Q: The target is an anti-anti-sigma factor from Stenotrophobium rhamnosiphilum, possibly one domain of it, and the binder is a nanobody.
Target sequence: MANSMTTLPTTLSFSTVSALLPQADTLIASGALDLSGVTRADSAGISLLLELNRRAQARGVQLRMTGANEQIRSLLSFFGLDEILTLA
Starting binder sequence: QVQLVETGGGLVQAGGSLRLSCAASGNISSILATGWFRQAPGKQRELVAAILDEGFTRYADSVKGRFTISRDNTKGSVYLQMNSLKPEDTAVYYCAAAARGPSDKSKTYWGRGTQVTVSS

Modelled complex:
């Protein structure tokens, strides 16, 4: 399992993403990534989501991103990333 | 409230260049991302390029290497430099902004659009 937290931090930014990236394999292991606790993401946050998806695909796993709030969903859709990421 | 006004459209010969500008006014501090979308006759509106606060950018495959999106952080203005234009780039180009709404809401604001016509 990842660190002592089972959910992502409220802000996905450079400072929080750098602590999460070494745990990428653990974060994607179940095939699901719970975004319900995330309220903000900057460019580092978006890049993390794309990298986690890439690693899951390399393992033949469709990573399901669940619980994204309206602001996160709208931001991803604005960039057309809902066509690349699986938002459940 | 955010208002977006596009300028810089027009008629240009294939191979030419245009620079589109999007001026934002109102509550510009609420803007999270700004981008350009286009709609050609008989087609669905599609993302051309978008930029998130000086960081992440994304381009449609059809414009990569030819178009560059940029942002003036002071004014919140966003530009689209379009080089090596092709007739298939002919469309109405819209500036759009993804903005933080109150509480758990979000809002996308759209400009009125500016016509770009590329003649062969």
């Amino acid at each position: 399992m990842a660190n002592s937290m089972t959910t992502l931090p409220t802000t996905l930014s450079f400072s929080t993403v750098s602590a999460l990236l070494p745990q990428a394999d653990t974060l994607i292991a179940s095939g699901a990534l719970d975004l319900s606790g995330v309220t903000r993401a900057d460019s580092a946050g978006i890049s993390l989501l794309l990298e986690l998806n890439r690693r899951a695909q390399a393992r033949g796993v469709q990573l399901r991103m669940t619980g994204a709030n309206e602001q996160i969903r709208s931001l991803l859709s604005f960039f057309g990333l809902d066509e690349i990421l699986t938002l459940a | 409230q955010v208002q977006l006004v596009e300028t810089g459209g027009g008629l240009v010969q294939a191979g030419g260049s245009l620079r589109l500008s999007c001026a934002a006014s109102g509550n510009i501090s609420s803007i999270l991302a700004t981008g350009w979308f286009r709609q050609a006759p008989g087609k669905q509106r599609e993302l051309v390029a978008a930029i998130l606060d000086e960081g992440f950018t994304r381009y449609a495959d059809s414009v990569k290497g030819r178009f560059t999106i940029s942002r003036d952080n002071t004014k919140g203005s966003v530009y689209l430099q379009m080089n090596s234009l092709k007739p298939e780039d002919t469309a109405v180009y819209y500036c759009a902004a993804a903005a933080r709404g109150p509480s758990d809401k979000s809002k996308t604001y759209w400009g009125r659009g500016t016509q770009v016509t590329v003649s062969s």
How does the starting design sit?

A: It lies over a greasy patch around the target's Phe78 and Phe79. Binder residues Ala33 in CDR1, Phe37 and Leu47 in the framework, and Ala50 in CDR2 rest there. Elsewhere in CDR2, Leu52 and Phe56 reach the target's Ser43 and Ile46, while the side chain of Arg58 hydrogen-bonds to the backbone of Phe79. In CDR3, Ala96 and Ala98 touch Phe78, Ser106 hydrogen-bonds to Ser74, and Arg100 sits near the target's Arg40, like charge facing like. Numbering runs sequentially along each chain. The structures and the binding changes alike are a model's computations, not observations.

Q: Identify the impact on binding strength of leucine in place of Ala98, in CDR3.

A: Predicted binding strength increases. Ala98 touches only the target's Phe78; Leu98 also reaches Ser74 and Leu75. The likely reason is size: a larger greasy side chain covers more of a greasy surface. Leu98 joins the working design.

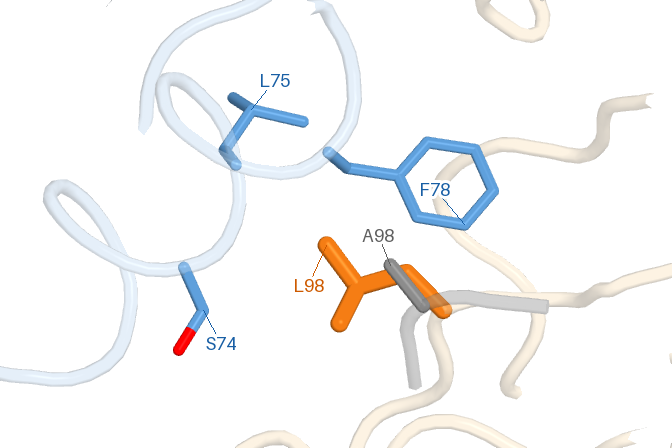
Leucine in place of Ala98, with the old side chain gray, the new one orange and the target's Ser74, Leu75 and Phe78 blue. In every panel, a dashed line is a polar contact in that particular model; the description keeps to bonds found in a majority of the models.

Q: Would the next candidate be better? It combines arginine in place of Leu52, isoleucine in place of Phe56, arginine in place of Lys105 and arginine in place of Ser106.

A: Probably not; it is predicted to be much worse, and the working design stands. Leu52 rests on the target's Asp42, Ser43 and Phe79, and Phe56 fills a groove lined by Ser43, Ile46, Leu50, Phe79 and Leu81. Ser106 holds Glu70 through its backbone, while Lys105 hardly meets the target. The model finds no dependable placement for the variant, so its new contacts are unknown. Putting a charge at 52, among greasy neighbours, may contribute, but the edits can't be separated.

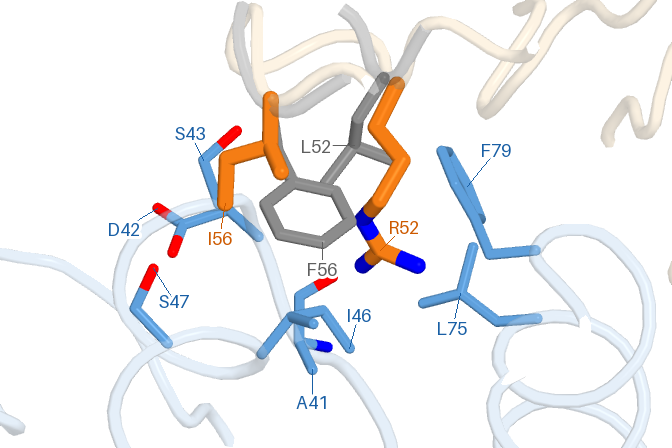
Arginine in place of Leu52 and isoleucine in place of Phe56, laid onto the earlier pose near the target's Asp42, Ser43, Ile46, Leu75 and Phe79.

Q: What happens to binding if we go with glutamate in place of Gly35, serine in place of Ala50, lysine in place of Arg100 and isoleucine in place of Ser106?

A: It gets much weaker, by the model's estimate, so none of these is kept. Gly35, in CDR1, lies just by the target's Phe78, and Ala50 rests on Phe78 and Phe79. Arg100 is near Arg40, and lysine would keep that like charge. Again no reliable pose emerges. Polar or charged groups beside the phenylalanines are a plausible problem, though no single edit can be blamed.

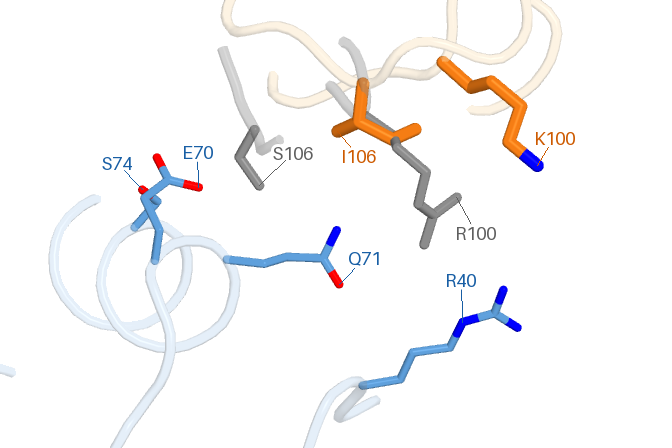
Isoleucine in place of Ser106 and lysine in place of Arg100, laid onto the earlier pose near the target's Arg40, Glu70, Gln71 and Ser74.

Q: I would like to ask whether this set is bad news for binding: methionine in place of Thr34, aspartate in place of Glu54, leucine in place of Gly101 and arginine in place of Lys105.

A: No, the prediction is good news, and all four edits are carried forward. In CDR2, Glu54 only sits near the target's Asp42, with like charges facing. Asp54 stays near Asp42 but its side chain now hydrogen-bonds to Ser43, both side chain and backbone. In CDR3, Arg105 gains a backbone hydrogen bond to Gln71. Met34 and Leu101 add little direct contact. The new hydrogen bonds may outweigh some contacts lost by Leu32 and Phe56, but the gain belongs to the group.

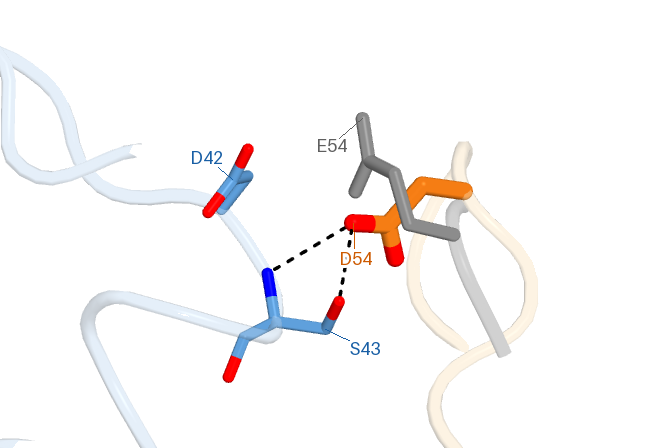
Aspartate in place of Glu54, beside the target's Asp42 and Ser43.

Q: Does a CDR3 set reduce the affinity: valine in place of Ala99, proline in place of Arg100, asparagine in place of Asp104 and alanine in place of Ser106?

A: No, affinity is predicted to increase, and the whole set enters the working design. Pro100 still rests on the target's Gln71 but no longer brings a positive charge to Arg40. Asn104 touches Asn69 and pairs backbone to backbone with Gln71, where Asp104 had only light contact. Ala106 gives up the side-chain bond to Ser74 yet keeps its backbone bond to Glu70. Val99 has no steady contact. Removing the clash of like charges may help, but the credit is shared.

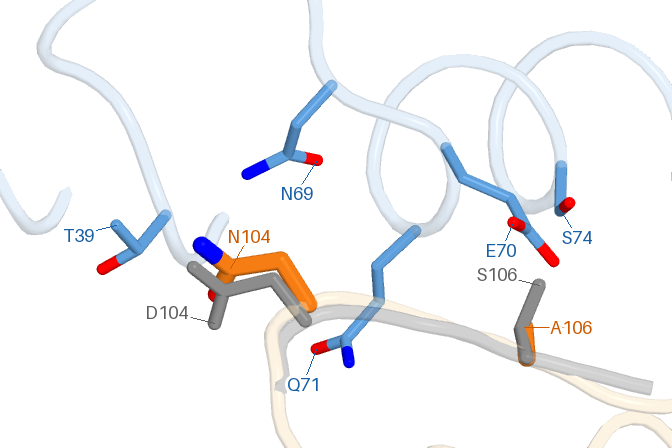
Alanine in place of Ser106 and asparagine in place of Asp104, near the target's Thr39, Asn69, Glu70, Gln71 and Ser74.

Q: Identify the impact of phenylalanine in place of Gly35, histidine in place of Ala96, isoleucine in place of Leu98 and glycine in place of Asn104.

A: Predicted binding strength decreases sharply, and the working design is unchanged. Gly35, Ala96 and Leu98 all sit at or near the target's Phe78, while Asn104 holds Gln71. The model can't place the variant with confidence. Added bulk at 35 and 96 may crowd that patch, but four edits at once leave the cause open.

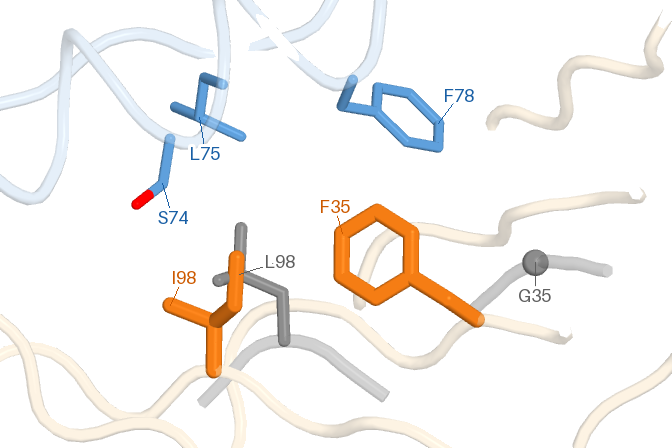
Isoleucine in place of Leu98 and phenylalanine in place of Gly35, near the target's Ser74, Leu75 and Phe78.

Q: Would glutamine in place of Arg105 make the binder better?

A: Probably not; it is predicted to be about the same, so Arg105 stays. Both residues lean on the target's Glu70 and make the backbone hydrogen bond to Gln71. Ala106 loses its backbone bond to Glu70, without a clear predicted cost. Arginine's positive charge seems to matter little here, perhaps because the shared contacts don't need it.

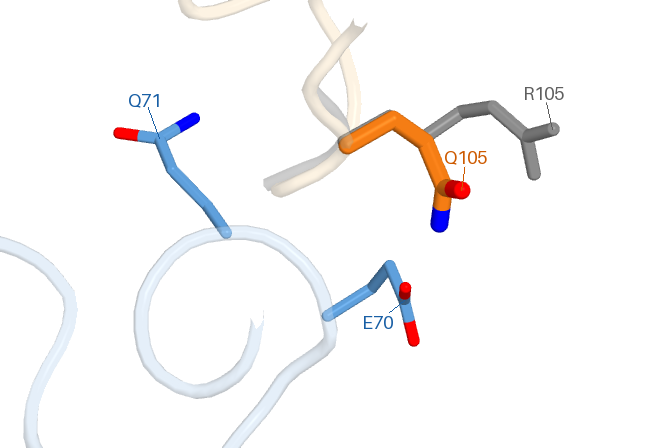
Glutamine in place of Arg105, near the target's Glu70 and Gln71.

Q: What happens if we go with phenylalanine in place of Leu32, asparagine in place of Ile51, methionine in place of Ala97 and phenylalanine in place of Asn104?

A: Binding gets weaker, according to the model, and the set is dropped. Yet Phe32 gains contact with the target's Gln71, and Phe104 keeps Asn69 and the backbone pairing with Gln71 while adding Thr39. Residues 51 and 97 graze Phe79 and Phe78 before and after. The contacts don't explain the loss.

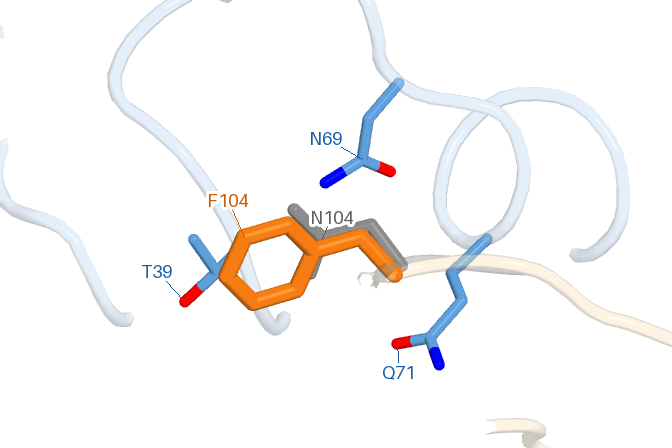
Phenylalanine in place of Asn104, near the target's Thr39, Asn69 and Gln71.

Q: I would like to ask whether this candidate is bad news: lysine in place of Ala50, tryptophan in place of Leu52, tyrosine in place of Arg58 and glutamine in place of Asn104.

A: Yes, very bad news in the prediction, and the working design holds. Three of these positions are in CDR2, against the target's Phe79: Ala50 and Leu52 rest on it, and Arg58 hydrogen-bonds to its backbone. No trustworthy pose results. A charged lysine among the phenylalanines is one plausible fault, but the edits aren't isolated.

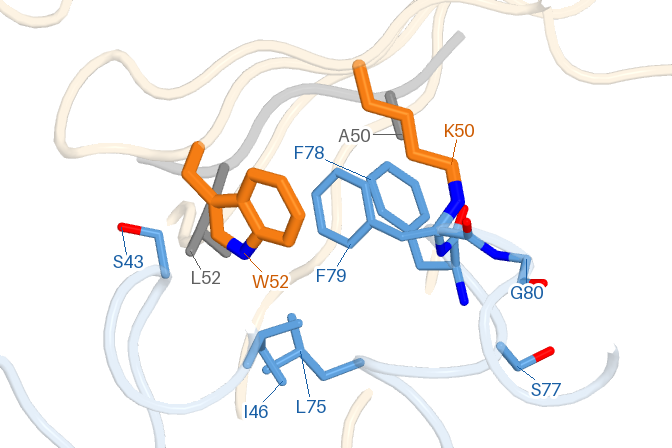
Tryptophan in place of Leu52 and lysine in place of Ala50, near the target's Ser43, Ile46, Leu75, Ser77, Phe78, Phe79 and Gly80.

Q: Does leucine in place of Ala106 reduce the affinity?

A: Yes, affinity is predicted to decrease, so Ala106 stays. Leu106 does gain contact with the target's Ser74 and Leu75. In exchange, its backbone bond to Glu70 goes, Leu98 leaves Ser74, and Asn104 loses both Asn69 and its pairing with Gln71. The extra bulk probably disturbs its neighbours.

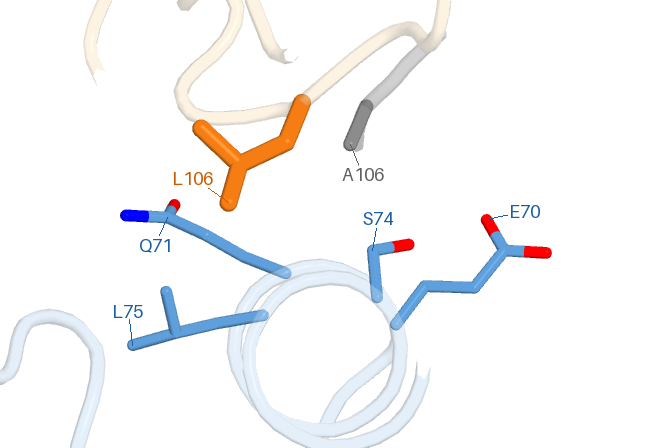
Leucine in place of Ala106, near the target's Glu70, Gln71, Ser74 and Leu75.

Q: Identify the impact of tyrosine in place of Asn104.

A: Predicted binding strength is roughly unaffected, and Asn104 is retained. Tyr104 keeps contact with the target's Asn69 and the backbone pairing with Gln71, and adds Thr39. Since the pairing uses the backbone, the side chain may have some freedom here.

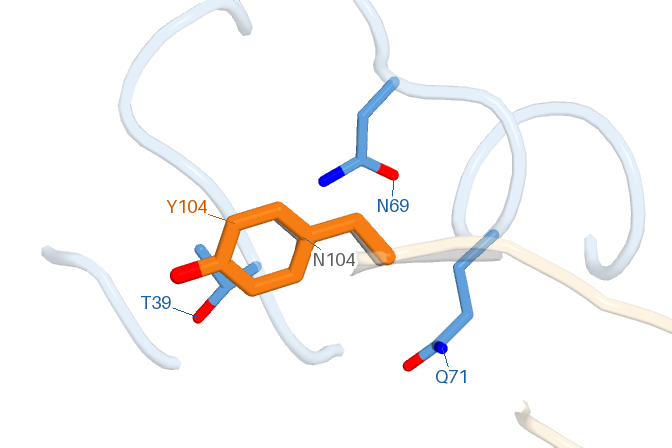
Tyrosine in place of Asn104, near the target's Thr39, Asn69 and Gln71.

Q: Would aspartate in place of Gly35 make the binder better?

A: Probably not; it looks worse in the prediction, and Gly35 remains. Asp35 presses on the target's Phe78, which glycine merely grazes, but Phe37 and Ala50 lose their hold on that same residue. A negative charge is likely a poor partner for a greasy ring.

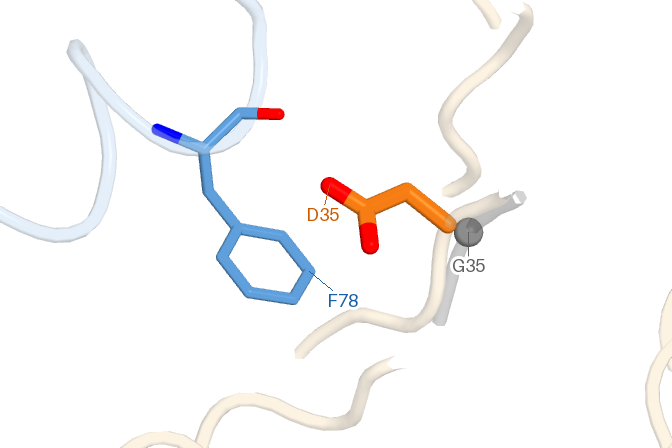
Aspartate in place of Gly35, near the target's Phe78.

Q: What happens to binding with methionine in place of Ala33?

A: It gets much weaker, the model suggests, so Ala33 stays. Met33 keeps the target's Phe78 and Phe79 and adds Leu75, but Ala106 loses its backbone bond to Glu70 and Thr108 leaves Phe78. The longer side chain may push the loops out of their best fit.

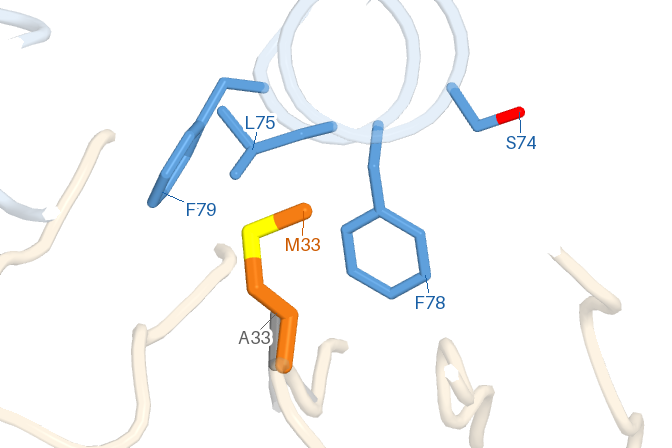
Methionine in place of Ala33, near the target's Ser74, Leu75, Phe78 and Phe79.

Q: I would like to ask whether this set is bad news: phenylalanine in place of Leu32, tryptophan in place of Asp54, leucine in place of Ala97 and tyrosine in place of Leu101.

A: Yes, the predicted loss is large, and nothing is carried forward. Trp54 has no steady contact, whereas Asp54 hydrogen-bonds to the target's Ser43. The backbone bond from residue 101 to Gln71 also disappears, as does Ala106's to Glu70. Phe32 gains Gln71, and Phe56 picks up Leu50 and Leu81. Tryptophan can't replace aspartate's charged hydrogen bonding, which may account for part of the loss.

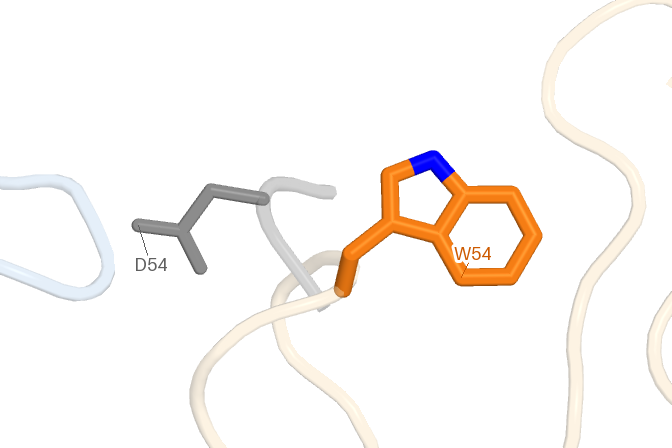
Tryptophan in place of Asp54, with the old binder laid onto the new pose and no target residue close enough to be drawn.

Q: Does this candidate reduce the affinity: tryptophan in place of Gly35, phenylalanine in place of Ala50, isoleucine in place of Leu52 and glycine in place of Asn104?

A: Yes, affinity is predicted to fall steeply, and the working design stays as it is. Gly35 and Ala50 are small residues by the target's Phe78, and Leu52 touches Asp42, Ser43 and Phe79. The variant has no reliable pose. Two large aromatic rings where small residues sit may simply not fit, though the other edits could contribute.

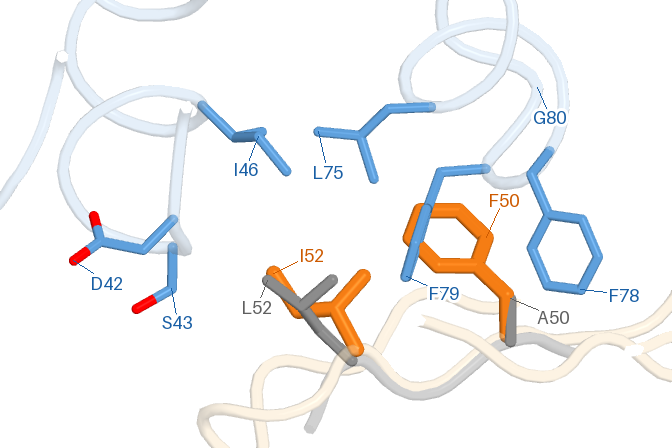
Isoleucine in place of Leu52 and phenylalanine in place of Ala50, laid onto the earlier pose near the target's Asp42, Ser43, Ile46, Leu75, Phe78, Phe79 and Gly80.

Q: Identify the impact of glycine in place of Ala33.

A: Predicted binding strength decreases, so alanine is kept. Gly33 only grazes the target's Phe78 and loses Phe79, and Ala106's backbone bond to Glu70 goes too. Losing the methyl group probably leaves the greasy patch less well covered.

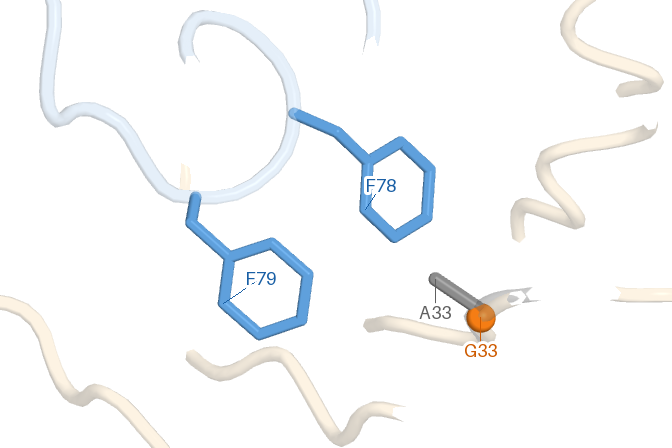
Glycine in place of Ala33, near the target's Phe78 and Phe79.

Q: Which design is the overall best, then?

A: The working design as it stands after the second CDR3 set, with leucine at 98 and the two accepted groups of edits. It is predicted to bind far better than the start, with a confidently modelled interface.
Final binder sequence: QVQLVETGGGLVQAGGSLRLSCAASGNISSILAMGWFRQAPGKQRELVAAILDDGFTRYADSVKGRFTISRDNTKGSVYLQMNSLKPEDTAVYYCAALVPLPSNRAKTYWGRGTQVTVSS

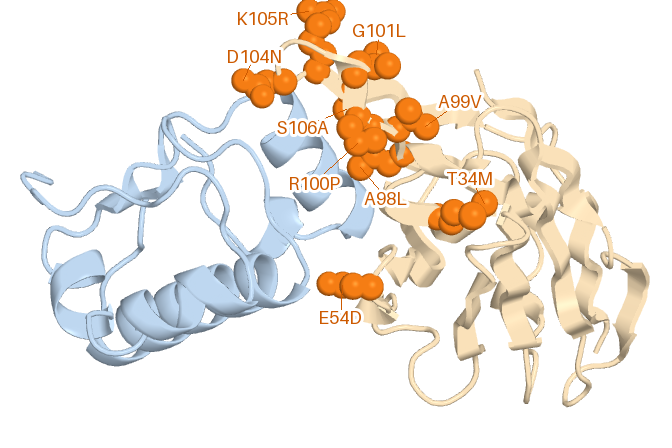
The whole final complex, with the target pale blue, the binder pale orange and the side chains that differ from the start shown as orange spheres.

Q: What does this target want from a binder?

A: The predictions favor a snug, greasy centre over the target's Phe78 and Phe79. Position 33 wants alanine: glycine and methionine each lose on their own. Position 35 favors glycine; aspartate alone is worse, and larger residues appear only in failed groups. Leucine at 98 is the clearest gain. Small Ala50, along with Leu52, Phe56 and Arg58, is best left alone, though changes there were only tried in groups.

Around the edge, hydrogen bonding counts. Aspartate at 54 suits Ser43, though its gain came with other edits. Position 104 should keep its backbone pairing with Gln71; asparagine and tyrosine look equivalent. Position 105 accepts arginine or glutamine. Position 106 favors alanine over leucine, and proline at 100 avoids a positive charge near Arg40, though it arrived in a group. Above all, avoid charge or excess bulk against the phenylalanines, and don't assume that more contacts mean stronger predicted binding.